# Side-chain replacements in a minibinder against shikimate kinase

Target, shikimate kinase from Pseudomonadota: MIIGQAGSGKSTLARYIGRHGNLPVVHIDLIHWKTGWIERTQAEKTLLVLDAIAQDRWVFEGGNSTTYPQRMARADTLIWLDLPALLRLRRAVWRSVKHYGSNRPDLPKGCPERLDASFYRWIWRTRHSGRASLKNWFETAPPHLQKYHLQSKHDVMRWVHNTFPDT

Starting minibinder: SKKRFFRVFKILAKEFLNDDGDDEDNFVILGTIIEIFLDEFGGENSKEFKKLVKSFSPDEREKFYRVFRRFLSA

A model of the two together, with the target as the first chain:
């Protein structure tokens, strides 16, 4: 189970784990959105989340704190990607440049990458409150979870190397 | 491609140059866009940077240099 603010690299890490660990990858935004940027109801999202985590093997990345208790109960590992706000902002901007007018693997078809000023402002304005929320979830997570607090590119690379040493 | 990246960076920069948002938020975000652009296109003396700045209107260019001077000073 991977948590982190926008631009922390959750989707990239989840896909890496899925490839090298032979695990199905679940992206919250594929549950959150329908084609054309239509949001599912929370009830619909909860059912899809519960269906995904009923499987024995998975890597699940993304928000929706309503379902964190159920995901944490099923998971064996919790990864918090806690990268600096300026780095996350840089990554979000660069991702938009790379994928502008095309689909991302973590979004539905019919949800093209867009250049949205309000999104980048939201990342910056919520940098502290968003982090404080994730810190609370991470620190209060159930004791059965193996927890990893990754705070830099180096921490992420080290974790990946230790987990998949021959890849 | 770099040609596509140049076009997209130009669109994104103009979005913030013409935006009425909070000046401090716009400084951080536009500064980030400029930093990435300079890293991709060989710095402030590059042909691509000069081309980008020439593509701005007089009002856009004035705001751009106000942000850019602060960015270089930080």

The site was a mostly helical surface of the target, with a hydrophobic patch (L89, V93, W94, V97, Y100, L115, A117, Y120, W124) and the basic residues R90, K98, R121 and R125. The binder met it mainly through helices 1 and 2. Below, residues numbered above 74 belong to the target and the rest to the binder.

All structures and effects on binding came from computational prediction, not laboratory testing. Each mutant was built on and compared with the template, the best design up to that point.

## 1. R4L, L12F, I29Q

This mutant was predicted to have far lower affinity than the template. In the template, R4 hydrogen-bonded to the target backbone at V97, K98 and Y100, L12 touched L115, and I29 lay against L89, Y120 and R121. The mutant could not be placed reliably, but the loss of hydrogen-bond donors, added bulk and a polar group in a hydrophobic contact were all plausible causes.

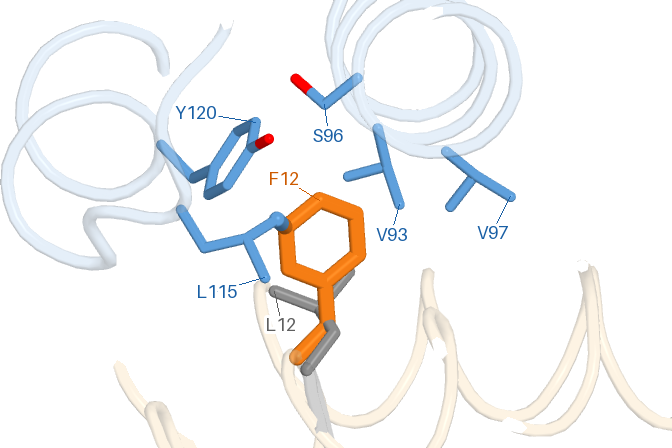
L12F near target V93, V97, L115 and Y120, with the old side chain gray, the new one orange and target residues blue. Only one of the repeated predictions is pictured each time, with dashes for its possible hydrogen bonds; the text goes by what most predictions agree on, which may be fewer bonds.

## 2. E15P, L17V

With E15P and L17V, predicted binding held steady, and the template was retained. P15 kept the contact with target A117, while position 17 stayed off the interface. R4 lost its hydrogen bonds to V97 and K98, perhaps offset by new contacts of F16 with R121 and I33 with V93.

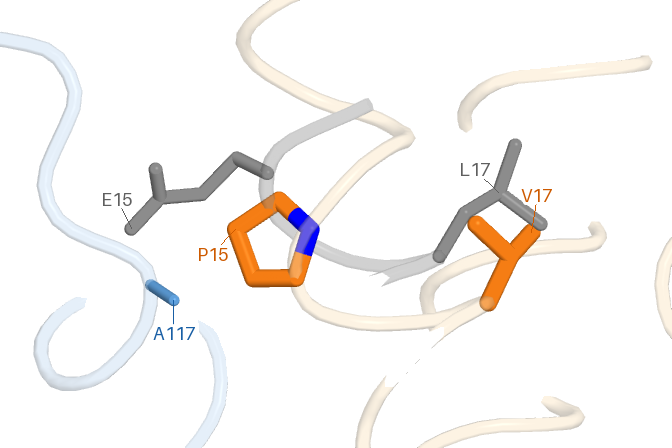
E15P and L17V, shown with target A117.

## 3. E35Y, I36E, E40P

These replacements sharply lowered predicted affinity, and no dependable pose emerged. E35 had formed a salt bridge with target R90, I36 had covered R90, V93 and W94, and E40 had rested against W94. A carboxylate facing the hydrophobic patch and a helix-disrupting proline were both likely liabilities.

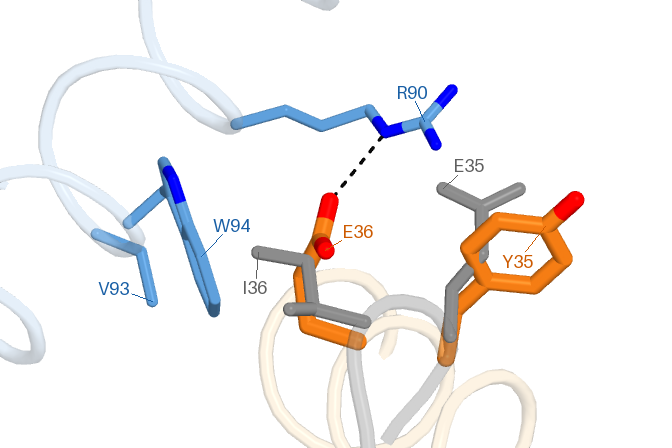
I36E and E35Y near target R90, V93 and W94.

## 4. F5V, D25E, Y65L

All told, this mutant was predicted to bind more strongly, and it became the template. D25 had paired only with target R125, whereas the longer E25 formed salt bridges with both R121 and R125. V5 only grazed V97, giving up the contacts of F5 with W94 and K98, and position 65 lay away from the target. The glutamate's reach offered a likely explanation, though it was not tested alone.

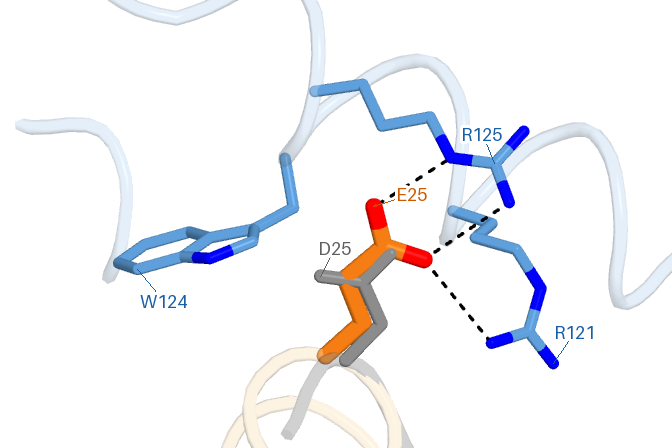
D25E near target R121, W124 and R125.

## 5. E25K, D39R, E40D

Relative to the template, these replacements were predicted to reduce affinity greatly, and the pose was uncertain. E25K and D39R put positive charges where acids had paired with target R121, R125 and R90, probably turning attraction into repulsion. E40D also shortened the side chain that had met W94.

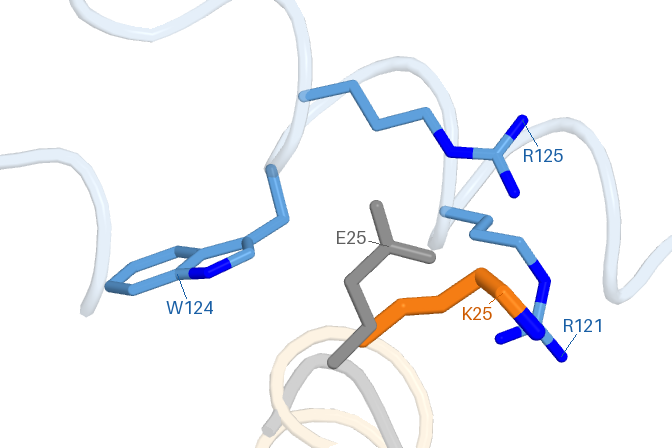
E25K, laid onto the earlier design's pose, near target R121, W124 and R125.

## 6. E35G, I36V

For this pair, modelled binding stayed about level, and the template stood. G35 could not form the salt bridge with target R90, but V36 kept the contacts with R90, V93 and W94, and I33 gained one with V93. The E35 bridge appeared dispensable, possibly because D39 also paired with R90.

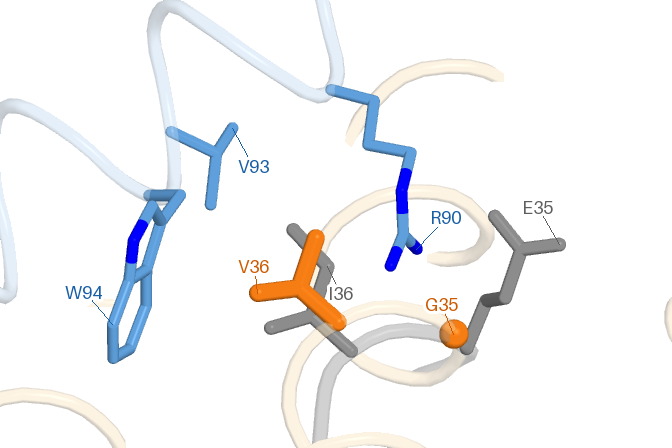
I36V and E35G near target R90, V93 and W94.

## 7. V8A, E35G

V8A with E35G raised predicted affinity, and both were carried forward. A8 still touched target V97 and Y100 but no longer L115. I11 gained contact with Y100, while R4 lost its hydrogen bond to that residue's backbone. G35 again gave up the R90 bridge. Since E35G had been part of a neutral mutant, alanine seemed the likelier contributor, perhaps by letting helix 1 settle differently against Y100.

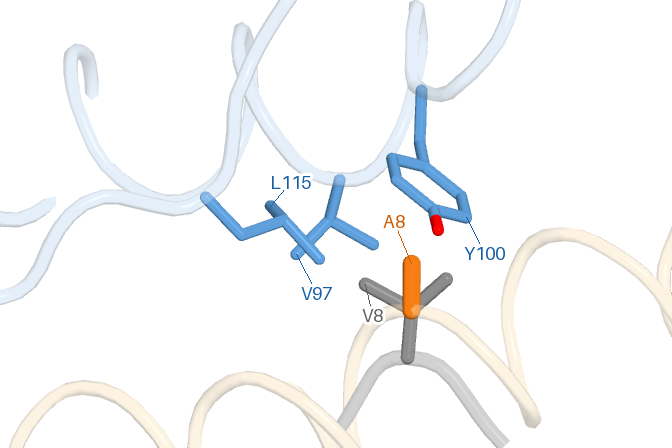
V8A near target V97, Y100 and L115.

## 8. F9M, L12W, D39Y

This mutant was expected to bind far more weakly, and its position on the target was unresolved. It removed the F9 ring from target W94 and V97, put a bulky indole where L12 had met Y120, and eliminated the D39 salt bridge with R90. Any of these could have been responsible.

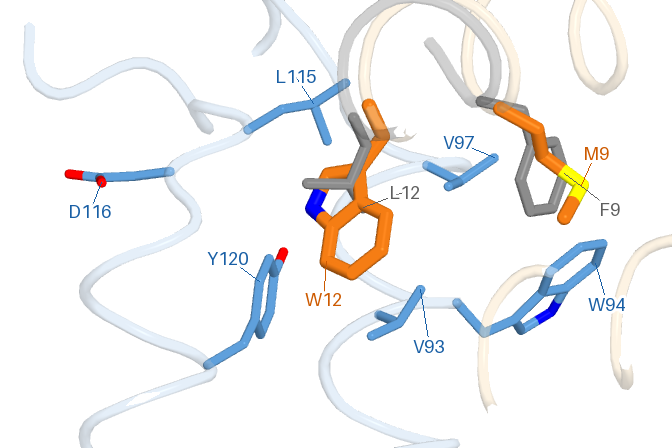
L12W and F9M near target V93, W94, V97, L115 and Y120.

## 9. A8I, V28Y, I33V

Compared with the template, this combination was predicted to reduce affinity. I8 reached target L115 and R4 regained its hydrogen bond to Y100, but I11 lost contact with Y100, reversing the shifts seen with V8A. Y28 remained against W124, and V33, like I33, only brushed V93. Extra bulk at position 8 may have hindered the fit despite adding contact.

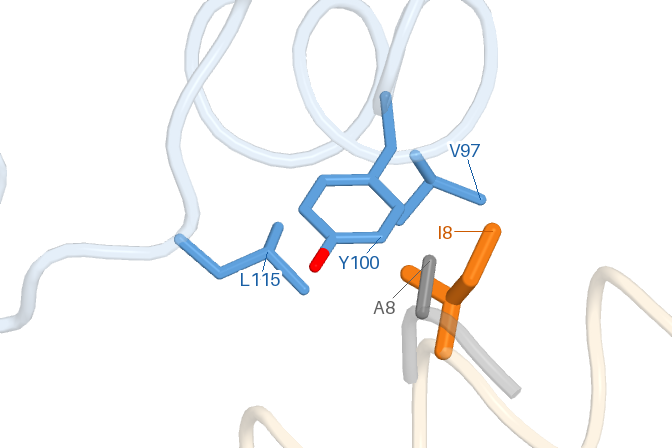
A8I near target V97, Y100 and L115.

## 10. V5P, A8T, I29V

Predicted binding deteriorated with these replacements. P5 weakened the contact with target V97, and T8 reached L115 while I11 again lost Y100. V29 added L89 to its contacts with Y120 and R121, but F16 lost contact with R121, and E25 lost its salt bridge to it. A helical proline and altered packing under both helices may each have contributed.

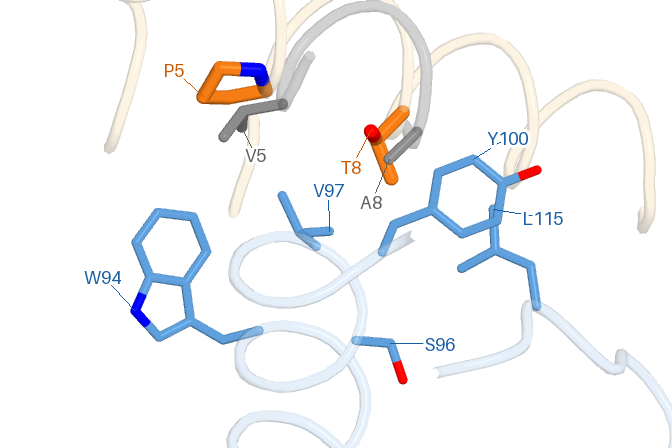
A8T and V5P near target W94, V97, Y100 and L115.

## 11. V5I, E60Q

These replacements left predicted affinity essentially unchanged and were not kept. I5 touched target W94 as well as V97, while position 60 in helix 4 stayed clear of the target. More hydrophobic contact at position 5 brought no evident benefit.

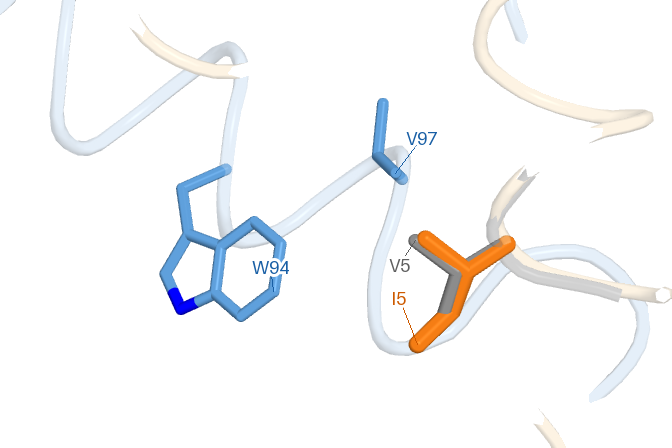
V5I near target W94 and V97.

## 12. N26V, I36V, F71S

Overall, this mutant was predicted to bind more strongly, and it became the template. V26 gave up the hydrogen bond from N26 to target R121, V36 preserved the contacts with R90, V93 and W94, and position 71 lay outside the interface. E15 regained contact with A117, but the contacts did not readily explain the improvement.

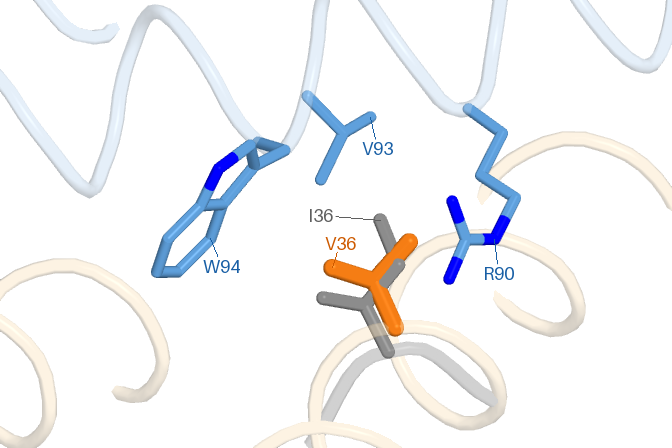
I36V near target R90, V93 and W94.

## 13. I11K, V28T, I29V

Against the template, this set was predicted to reduce affinity. K11 still met target Y100 and L115, and T28 still met W124, but both brought polar groups to hydrophobic surfaces. The shorter V29 kept Y120 and lost R121. In helix 1, R4 lost contact with Y100 and V5 with V97.

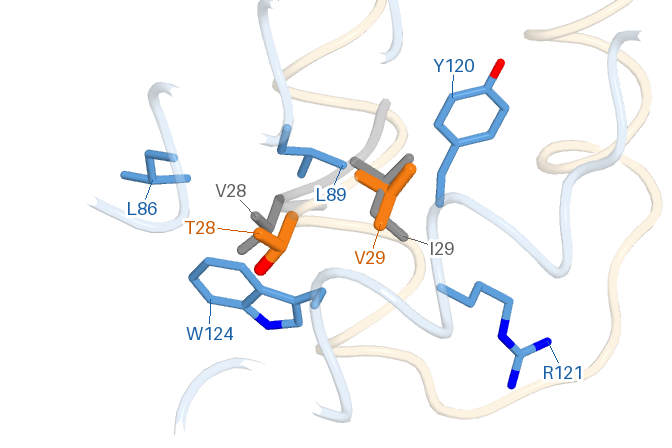
I29V and V28T near target L89, Y120, R121 and W124.

## 14. K3E, V28T, I29V

With K3E accompanying V28T and I29V, modelled binding also deteriorated. Position 3 did not engage the target, T28 stayed against W124, and V29 again lost R121. E25 also lost its packing against R125. The repeated decline pointed to the shared pair, without separating V28T from I29V.

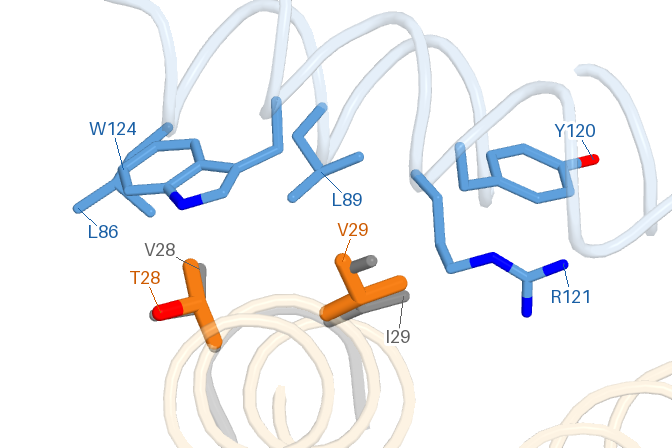
I29V and V28T, shown with target L89, Y120, R121 and W124.

## 15. V5T, G21E, V28I

This combination kept predicted affinity about the same, so the template was retained. T5 maintained contact with target V97, as did I28 with W124. In the binder's loop, E21 formed a new salt bridge with R121. It may have added little because D19 and E25 already paired with that arginine.

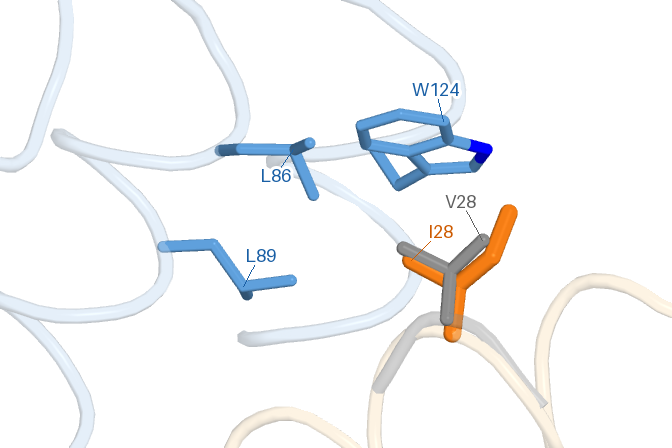
V28I near target L86, L89 and W124.

## 16. L12F, T32D, E40W

Taken together, these replacements were predicted to make binding far weaker. Contacts nevertheless spread: F12 touched target V93 and L115 as well as Y120, W40 added K98 to W94, and the G35 backbone hydrogen-bonded to R90. D32, however, lost R90 and left a charge against L89, and R4 lost contact with Y100. That poorly matched charge or crowding by the new rings may have outweighed the gains.

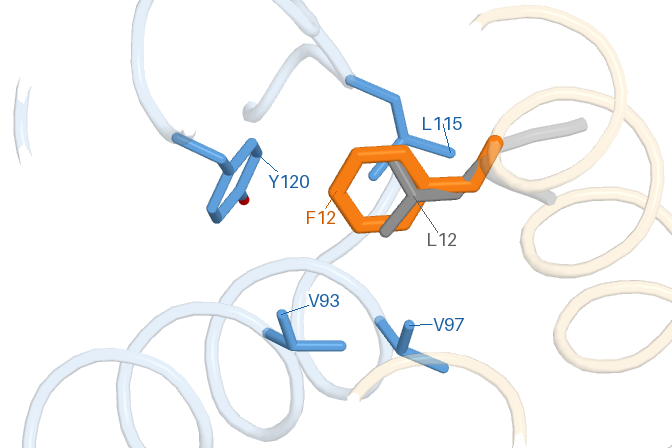
L12F near target V93, V97, L115 and Y120.

## 17. A8V, F9L, V26N

These replacements lowered predicted affinity. V8 reached target L115 while I11 lost Y100, as with the other larger residues at position 8. L9 kept V97 but lost W94, from which V36 also parted, and N26 only skimmed R121. New contacts of L12 with L115 and F16 with Y120 apparently did not compensate.

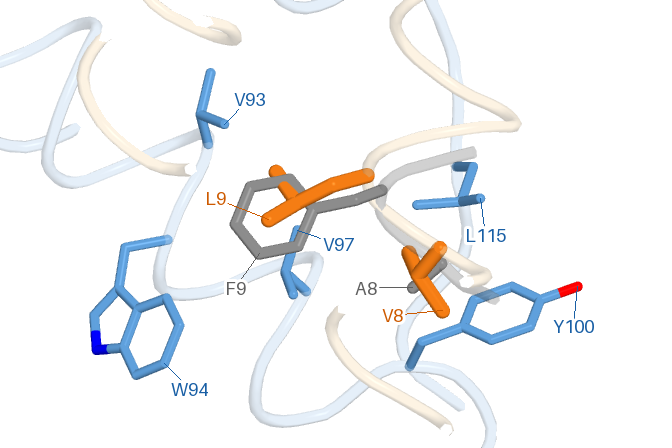
A8V and F9L near target V93, W94, V97, Y100 and L115.

## Final design and what the target favors

The best design was mutant 12, carrying F5V, V8A, D25E, N26V, E35G, I36V, Y65L and F71S. It was predicted to bind far more strongly than the starting design, with a confidently modelled interface.

Final minibinder: SKKRVFRAFKILAKEFLNDDGDDEEVFVILGTIIGVFLDEFGGENSKEFKKLVKSFSPDEREKFLRVFRRSLSA

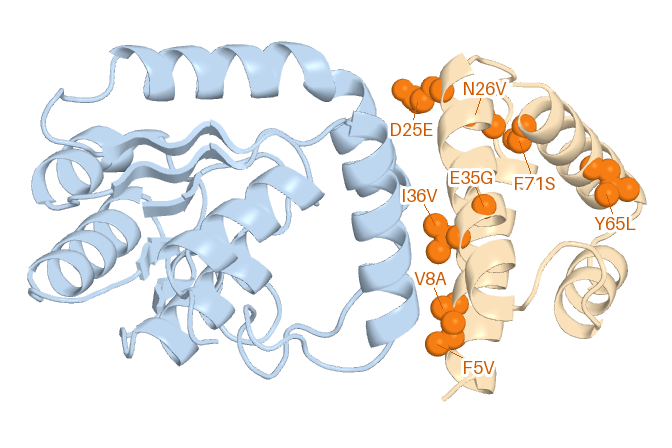
The final complex, with the target pale blue, the binder pale orange and side chains that differ from the start as orange spheres.

The predictions favored a closely fitted hydrophobic face bordered by acids, although grouped replacements left individual roles inferred. On helix 1, they favored a small A8 against target V97 and Y100, aromatic F9 against W94 and V97, I11 against Y100 and L115, and L12 against Y120. On helix 2, they favored valine or isoleucine at position 28 against W124, I29 against Y120 and R121, uncharged T32 against L89, and valine or isoleucine at position 36 against V93 and W94. E25 suited target R121 and R125, and D39 suited R90.

Position 5 tolerated valine, isoleucine or threonine, and the polar contacts of N26 and E35 appeared dispensable. Changes to avoid, each seen only in mutants with weaker predicted binding, were enlarging A8, placing aromatics at position 12, replacing I29 or E40, putting acids at positions 32 or 36, and setting positive charges opposite the target's arginines.